# Designing a nanobody against an XRE-family helix-turn-helix domain

The surface this nanobody covers is mostly helical, a mix of aromatic, aliphatic and positively charged side chains that extends into nearby loops and the N-terminal tail. It belongs to the XRE-family helix-turn-helix domain of a DNA-binding transcriptional regulator from Alphaproteobacteria.

Target sequence: MPRQKTVPKDIIRERRTKLHIRACEGELFLPDAVKEMRNAIAMTQVDFAYHFGLTRKQVIELENGRANPTLETLVKVCRPFGFKVGFVFPGKPPGW

Starting nanobody: EVQLVESGGGVVQPGGSLRLSCAASGFTGSVLGEYWYRQAAGIERELIASINSAGITYYVDSVKGRFTISRDNSENTMYLQMNSLRAEDTGLYYCAKLVLIVDYDRPTTDLRTYWGQGTLVTVSS

Backbone model:
């Protein structure tokens, strides 16, 4: 079995719901998004790196905002969640 | 319906070889990793090999150099080539897949592990 953090099931469900809503609303922003995605599936940084085809250093740098990732790296992270990389306006009004 | 079906187990003498297969069907979502576990009598199931979505493999020390995990994405089948088999390799072998399921119509993202029912490998004189 892959190693996962021990987190109560109701907390994991809440994280997954919040992640989904933020993705739907276009409010899932880097760098914070990567940690939110990893926490929603209760993976350590090491396990997330392995399963998403990254190094542990890449995961740390993505989460800390120090990365200069390629598009390929961003796609590796977002594709298993069904997300895509895109552009948003800063301060986009609701309903726009 | 998600199904994993192992095959290829049997009785073999020490030093012999077997190739296990794990055929998968009914999957939705993203497969993050694929695994072989084994369980000897009276012991908890242990991870012995894995392969991730990028093809990077892992083996426990006791099988490293003797076992090779691989997959054929066109047939949705994973394999375990077992060479130089030893008596301590006897056990029930399970395949497993870690799948990230996304439902765009509901606010759910779910990480699930699916298991096969196992195939028996017996190494004896």
């Amino acid at each position: 079995m892959p190693r996962q953090k021990t987190v109560p099931k109701d907390i994991i469900r809440e994280r997954r719901t919040k992640l989904h809503i933020r993705a739907c609303e276009g409010e899932l922003f880097l760098p914070d998004a990567v940690k939110e995605m990893r926490n929603a599936i209760a993976m350590t940084q090491v396990d997330f790196a392995y399963h998403f085809g990254l190094t542990r250093k890449q995961v740390i740098e993505l989460e800390n905002g120090r990365a200069n990732p390629t598009l390929e790296t961003l796609v590796k992270v977002c594709r298993p969640f069904g997300f895509k990389v895109g552009f948003v306006f800063p301060g986009k009004p609701p309903g726009w | 319906e998600v199904q994993l079906v192992e095959s290829g187990g049997g009785v073999v003498q020490p030093g012999g070889s077997l190739r296990l297969s794990c055929a998968a069907s009914g999957f939705t979502g993203s497969v993050l990793g694929e695994y072989w576990y084994r369980q000897a009598a009276g012991i908890e199931r242990e991870l012995i090999a894995s392969i991730n979505s990028a093809g990077i493999t892992y083996y426990v020390d006791s099988v490293k150099g003797r076992f090779t995990i691989s997959r054929d994405n066109s047939e949705n089948t994973m394999y375990l080539q077992m060479n130089s088999l030893r008596a301590e390799d006897t056990g029930l072998y399970y395949c497993a897949k870690l799948v990230l399921i996304v439902d765009y119509d509901r606010p759910t993202t779910d990480l699930r592990t699916y298991w096969g029912q196992g195939t028996l490998v017996t190494v004896s004189s």

All structures and binding effects here are computed predictions, and none is an experimental result. Residues are numbered sequentially along each chain, without an antibody numbering scheme. Each trial makes one or two replacements in the working design, the best-ranked nanobody so far, and is compared with it.

Trial 1. Leu100Asn puts a polar amide in CDR3, where the leucine rests against the target's Pro80 and Phe81. The variant ranks far worse and is dropped. It has no reliable bound structure to inspect, but asparagine is probably a poor partner for those nonpolar rings.

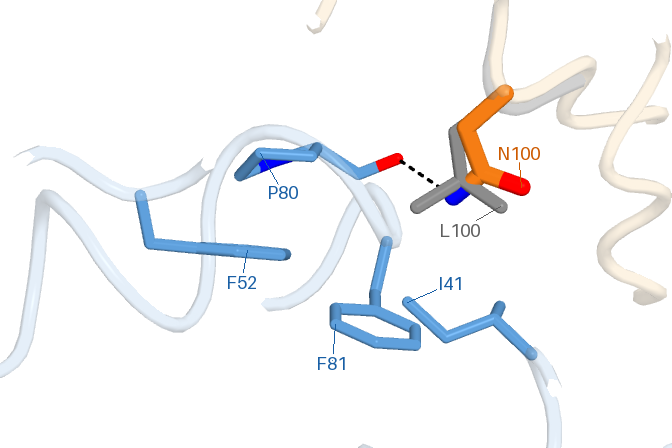
Leu100Asn, with the old side chain in gray, the new one in orange, and target Ile41, Phe52, Pro80 and Phe81 in blue. Throughout, dashed lines are the polar contacts of just the one model drawn; the discussion ignores those that don't recur across predictions.

Trial 2. In CDR2, Tyr58Arg replaces a ring that only grazes the target's Tyr50. The change is predicted to stabilize the complex and enters the working design. Arg58 lies against that target tyrosine, perhaps because a long, flexible side chain reaches it more easily than a rigid ring. Elsewhere, the backbone of binder Thr109 gains a hydrogen bond to target His20, while some contacts with the target's N-terminus disappear.

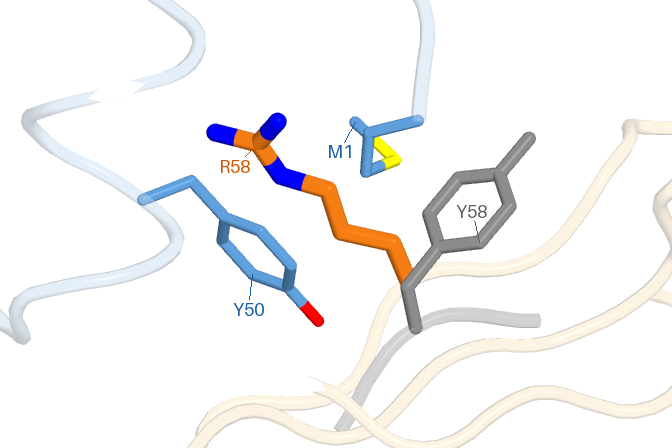
Tyr58Arg beside target Met1 and Tyr50.

Trial 3. Leu32Phe and Ser50Thr enlarge two side chains together. Leu32, in CDR1, sits among the target's His51, Phe52 and Pro80, while Ser50, in CDR2, touches and hydrogen-bonds to target Tyr50. The pair ranks far worse and is discarded. No trustworthy placement of the nanobody emerges. Phenylalanine may be too bulky for the leucine's niche, though its effect cannot be separated from the threonine's.

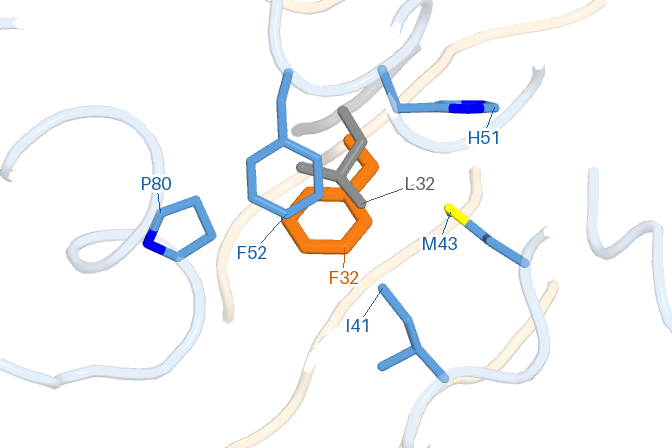
Leu32Phe among target Ile41, Met43, His51, Phe52 and Pro80.

Trial 4. Ile56Thr alters a CDR2 residue that leans on the target's Tyr50 and hydrogen-bonds to it through the binder backbone. The result ranks worse, so isoleucine stays. Threonine keeps both interactions, which leaves the contacts unable to explain the decline. A smaller, more polar side chain may simply cover the ring less well.

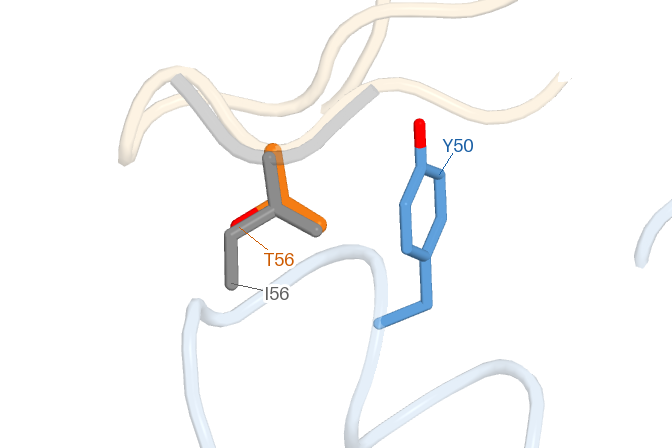
Ile56Thr next to target Tyr50.

Trial 5. Leu111Val shortens a CDR3 side chain that touches the target's Ile41. This is predicted to destabilize the complex and is not kept. Valine still reaches Ile41, and binder Ser30 and Ser53 gain hydrogen bonds to the target backbone, although binder Leu47 leaves target Met1. The cause is unclear, but leucine's extra length may give a closer fit.

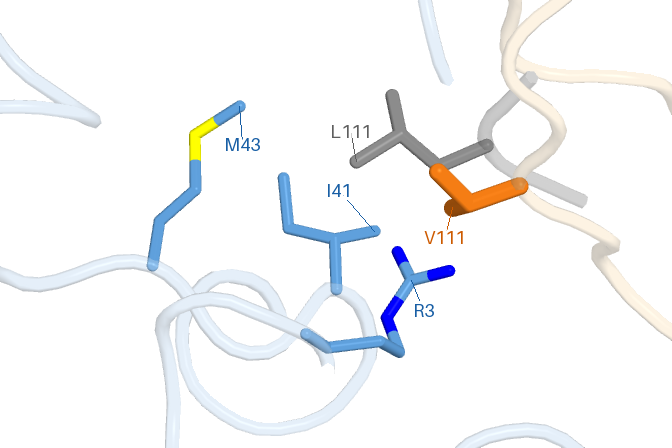
Leu111Val with target Arg3, Ile41 and Met43.

Trial 6. Leu100Ser places a small hydroxyl side chain where leucine meets the target's Pro80 and Phe81. It ranks worse, and leucine remains. Serine touches Pro80 and hydrogen-bonds to its backbone but no longer covers Phe81, and binder Leu32 loses target Phe52. Together with the asparagine result, this suggests that nonpolar bulk is worth more here than an added hydrogen bond.

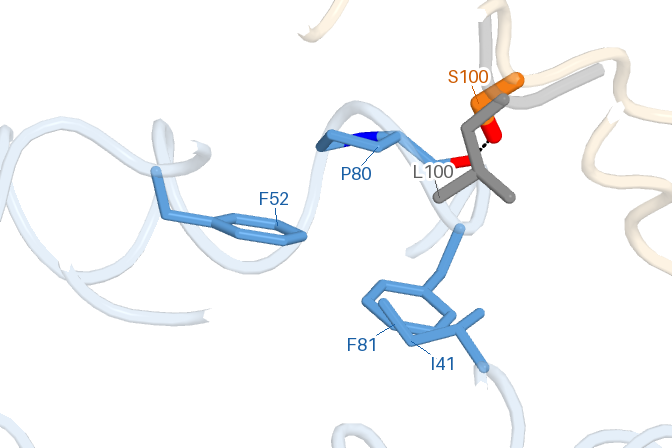
Leu100Ser near target Ile41, Phe52, Pro80 and Phe81.

Trial 7. Thr108Asn and Thr109Tyr change neighbors in CDR3. Thr108 just brushes the target's Arg16 and His20, whereas Thr109 hydrogen-bonds to both through its backbone and rests on target His20 and Phe81. The variant ranks better, and both replacements are carried forward. Tyr109 spreads across target Arg16, Leu19, His20, Phe81 and Phe83, keeping the backbone bond to Arg16 and hydrogen-bonding to His20. Asn108 hardly meets the target. The broad ring looks like the source of the gain, but this trial does not isolate it.

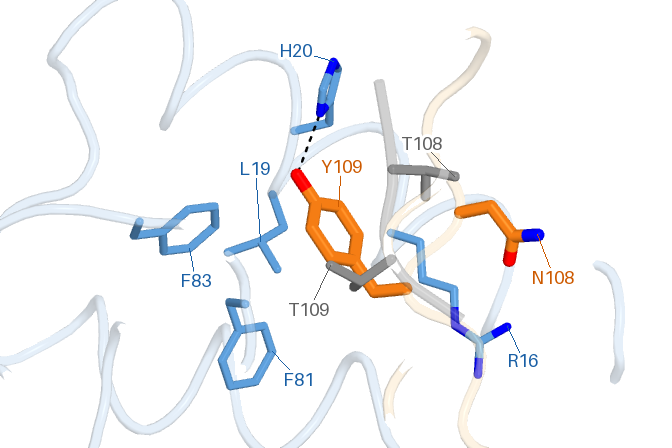
Thr109Tyr and Thr108Asn with target Arg16, Leu19, His20, Phe81 and Phe83.

Trial 8. Leu32Thr puts a shorter, partly polar residue where leucine contacts the target's His51, Phe52 and Pro80. Predicted to destabilize the complex greatly, it is rejected. The nanobody has no dependable modelled position. As the only change, the replacement shows that this CDR1 site matters, probably because the surrounding rings favor leucine's reach and nonpolar surface.

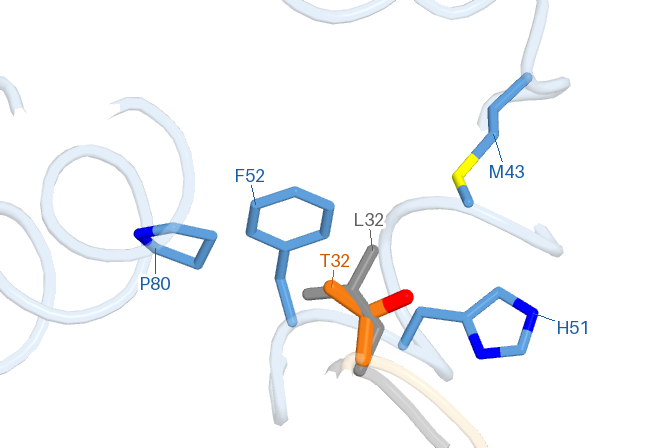
Leu32Thr among target Met43, His51, Phe52 and Pro80.

Trial 9. Leu98Phe and Val102Asp both fall in CDR3, where Leu98 touches the target's Pro2 and His51 and Val102 touches its Phe81. Together they rank far worse, and neither is kept. Phe98 retains the leucine's partners and adds target Met43, but Asp102 loses Phe81, and binder Tyr109 loses its backbone bond to target Arg16. A charge beside a nonpolar patch is a plausible cause, although the larger ring could also displace the loop.

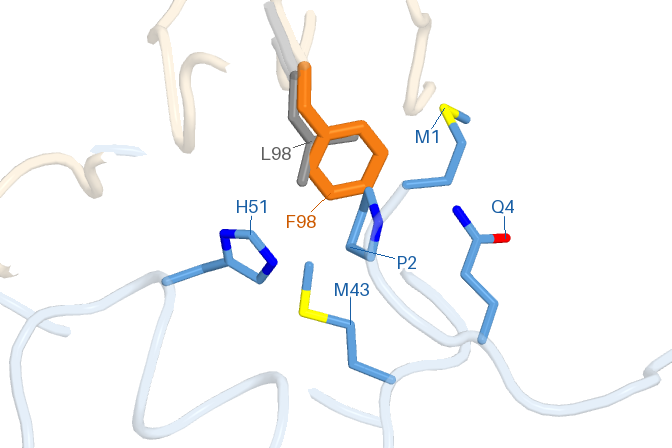
Leu98Phe with target Met1, Pro2, Gln4, Met43 and His51.

Trial 10. Tyr35Ser removes a CDR1 ring that lies against the target's Met1 and hydrogen-bonds to its His51. The design ranks worse, so tyrosine is retained. Serine makes no lasting contact with the target. It also carries a hydroxyl, but is apparently too short to deliver it across the gap.

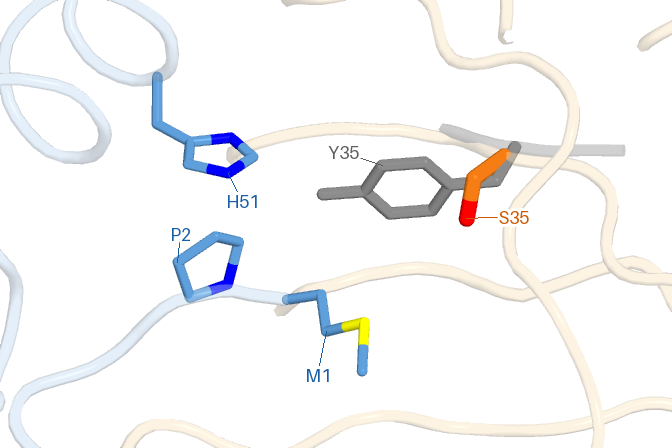
Tyr35Ser near target Met1, Pro2 and His51.

Trial 11. Ser50Ile swaps a serine that hydrogen-bonds to the target's Tyr50 for a branched hydrocarbon. The ranking is essentially unchanged, and the working design keeps serine. Isoleucine presses against the tyrosine instead, so the new nonpolar contact may roughly repay the lost bond.

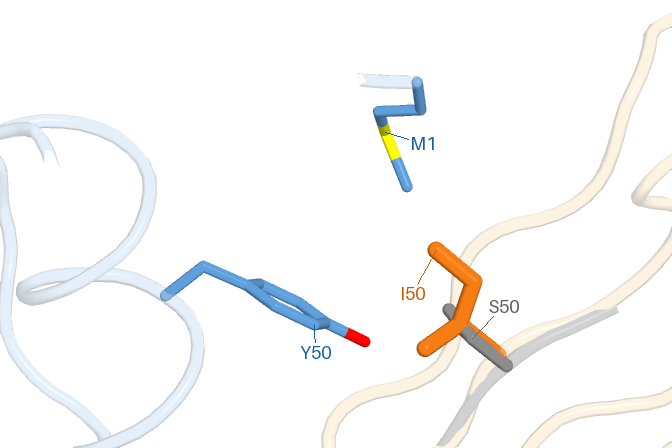
Ser50Ile beside target Met1 and Tyr50.

Trial 12. Pro107Phe replaces a CDR3 proline lying on the target's Thr17 and His20. The replacement is predicted to stabilize the complex and joins the working design. Phenylalanine keeps those partners and extends along the helix to target Ile21, while binder Tyr104 settles against target His20. Wider coverage of the helix seems to outweigh the loss of a salt bridge between binder Asp110 and target Arg16.

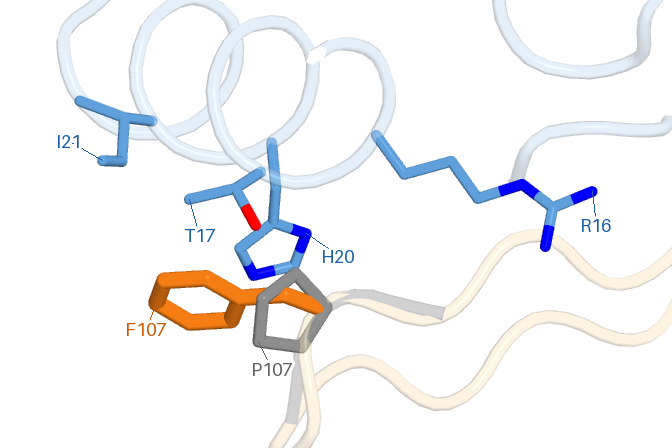
Pro107Phe with target Arg16, Thr17, His20 and Ile21.

Trial 13. Leu32Ala trims the leucine that meets the target's His51, Phe52 and Pro80, and Ile51Pro changes a CDR2 residue that scarcely reaches target Tyr50. This combination ranks far worse and is set aside. Its binding arrangement is too uncertain to read. Alanine may leave a cavity, and proline, which lacks a backbone NH, may disturb the CDR2 strand.

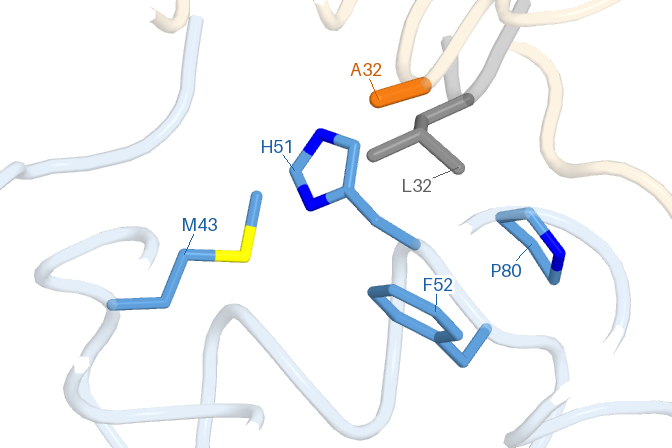
Leu32Ala, laid onto the earlier design's pose, with target Met43, His51, Phe52 and Pro80.

Trial 14. Arg58Trp comes with Leu111Ile. The arginine lies against the target's Tyr50, and the leucine now touches its Gln4, Ile41 and Met43. The pair is predicted to destabilize the complex, leaving the working design as it is. Tryptophan finds no steady partner, isoleucine keeps only Ile41, and binder Tyr37 and Thr113 lose target Met1. Either replacement could be responsible, since earlier trials favor arginine over an aromatic ring at 58 and leucine over a beta-branched residue at 111.

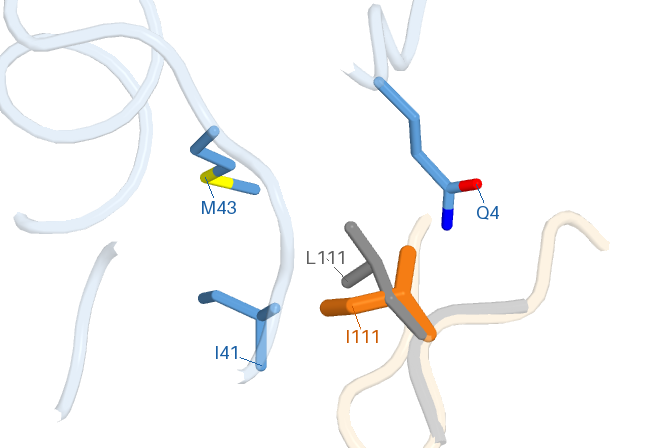
Leu111Ile with target Gln4, Ile41 and Met43.

Trial 15. Phe107Leu and Tyr109Thr take two rings out of CDR3. Phe107 covers the target's Thr17, His20 and Ile21, and Tyr109 spans its Arg16, Leu19, His20, Phe81 and Phe83. The variant ranks worse, and both rings stay. Leu107 touches target Cys24 instead, while Thr109 preserves the hydrogen bonds to Arg16 and His20 but rests only on His20 and Phe81. Reduced coverage is the likely cost, though each position's share is unknown.

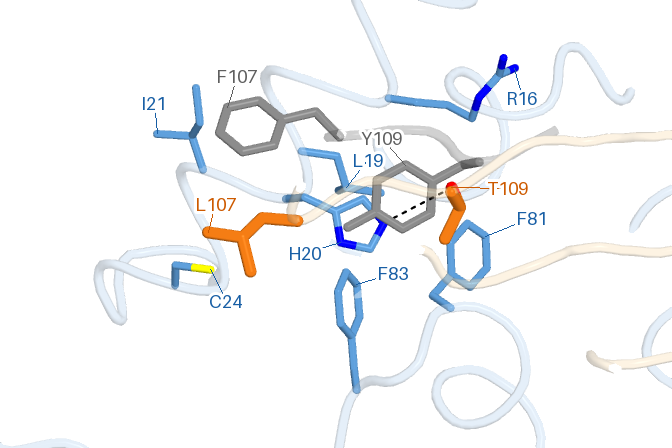
Tyr109Thr and Phe107Leu with target Arg16, Leu19, His20, Ile21, Cys24, Phe81 and Phe83.

Trial 16. Tyr109Leu changes the residue bridging the target's Arg16 helix and Phe81 region, while Leu111Met changes the one against its Gln4, Ile41 and Met43. The prediction is a less stable complex, so neither is adopted. Leu109 holds target Arg16 and Phe81 but gives up Leu19, His20 and Phe83, and Met111 reaches only Ile41. Both newcomers are nonpolar, which suggests that shape matters as well as hydrophobicity.

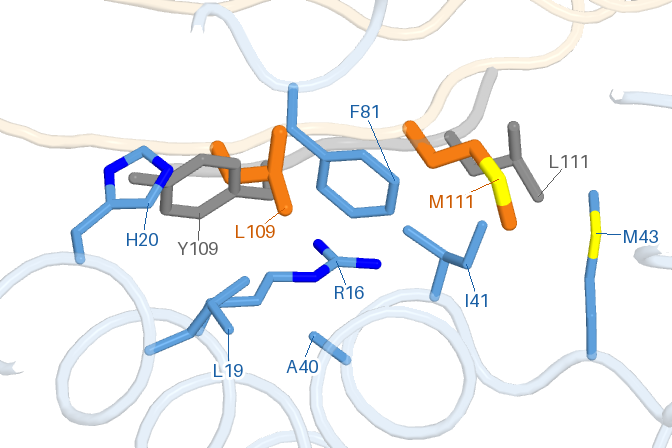
Tyr109Leu and Leu111Met with target Arg16, Leu19, His20, Ala40, Ile41, Met43 and Phe81.

Trial 17. Tyr109Val, on its own, replaces the residue that covers the target's Arg16, Leu19, His20, Phe81 and Phe83. It ranks far worse and is dropped. Valine misses Leu19 and Phe83, and the hydrogen bonds from this position to Arg16 and His20 vanish. Binder Tyr104 also lets go of target His20, and the return of binder Asp110's salt bridge to target Arg16 does not compensate. Tyrosine probably both fills this site and positions the surrounding loop.

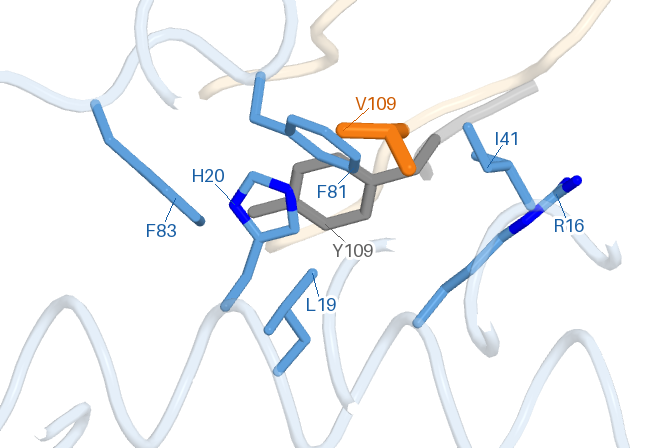
Tyr109Val among target Arg16, Leu19, His20, Ile41, Phe81 and Phe83.

Trial 18. Leu32Asn brings an amide to the leucine's place beside the target's His51, Phe52 and Pro80, and Thr113Arg lengthens a CDR3 residue touching target Met1. The two are predicted to destabilize the complex severely and are not kept. No credible bound arrangement is found. Losing Leu32 could be enough, judging by threonine at that position, but the arginine may contribute.

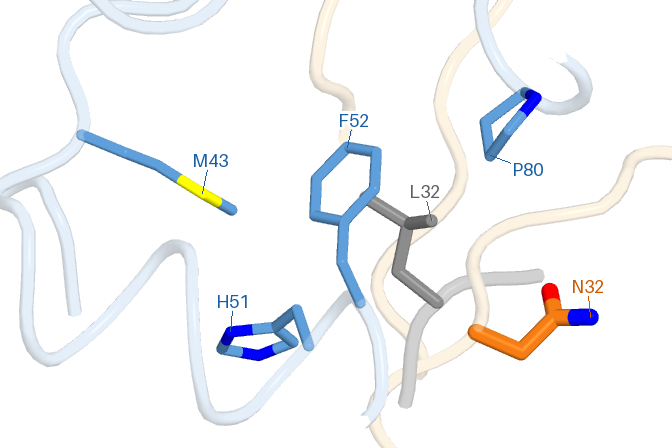
Leu32Asn near target Met43, His51, Phe52 and Pro80.

The best design overall is the working design from trial 12, carrying Tyr58Arg, Pro107Phe, Thr108Asn and Thr109Tyr. It ranks far better than the starting nanobody, and its interface is predicted with moderate confidence.

Final nanobody: EVQLVESGGGVVQPGGSLRLSCAASGFTGSVLGEYWYRQAAGIERELIASINSAGITRYVDSVKGRFTISRDNSENTMYLQMNSLRAEDTGLYYCAKLVLIVDYDRFNYDLRTYWGQGTLVTVSS

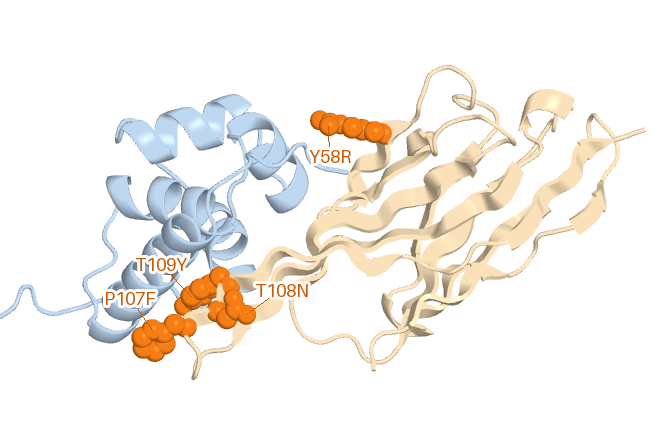
The whole final complex, with the target in pale blue, the binder in pale orange and the side chains that differ from the start as orange spheres.

Against this target, the predictions favor well-fitted nonpolar contact around its Pro80 and Phe81, supplied by the binder's Leu32 and Leu100. Every variant lacking Leu32 ranks far worse, although only threonine is tested alone, and both polar replacements of Leu100 lose ground. Along the target helix from Arg16 to Ile21, they favor aromatic rings in CDR3: phenylalanine at 107, and tyrosine at 109, where it combines broad coverage with hydrogen bonding.

Around the target's Tyr50, the preferred binder residues are arginine at 58 and isoleucine at 56, while position 50 accepts serine or isoleucine. Binder Tyr35 has the length to reach target His51, and leucine appears the best of the residues tried at 111 against target Ile41 and Met43. The predictions argue against shrinking these anchors or making the nonpolar ones polar and, less certainly, against a negative charge at binder position 102 or proline at 51. In these models, an extra hydrogen bond or salt bridge does not make up for a lost side chain that fits the surface.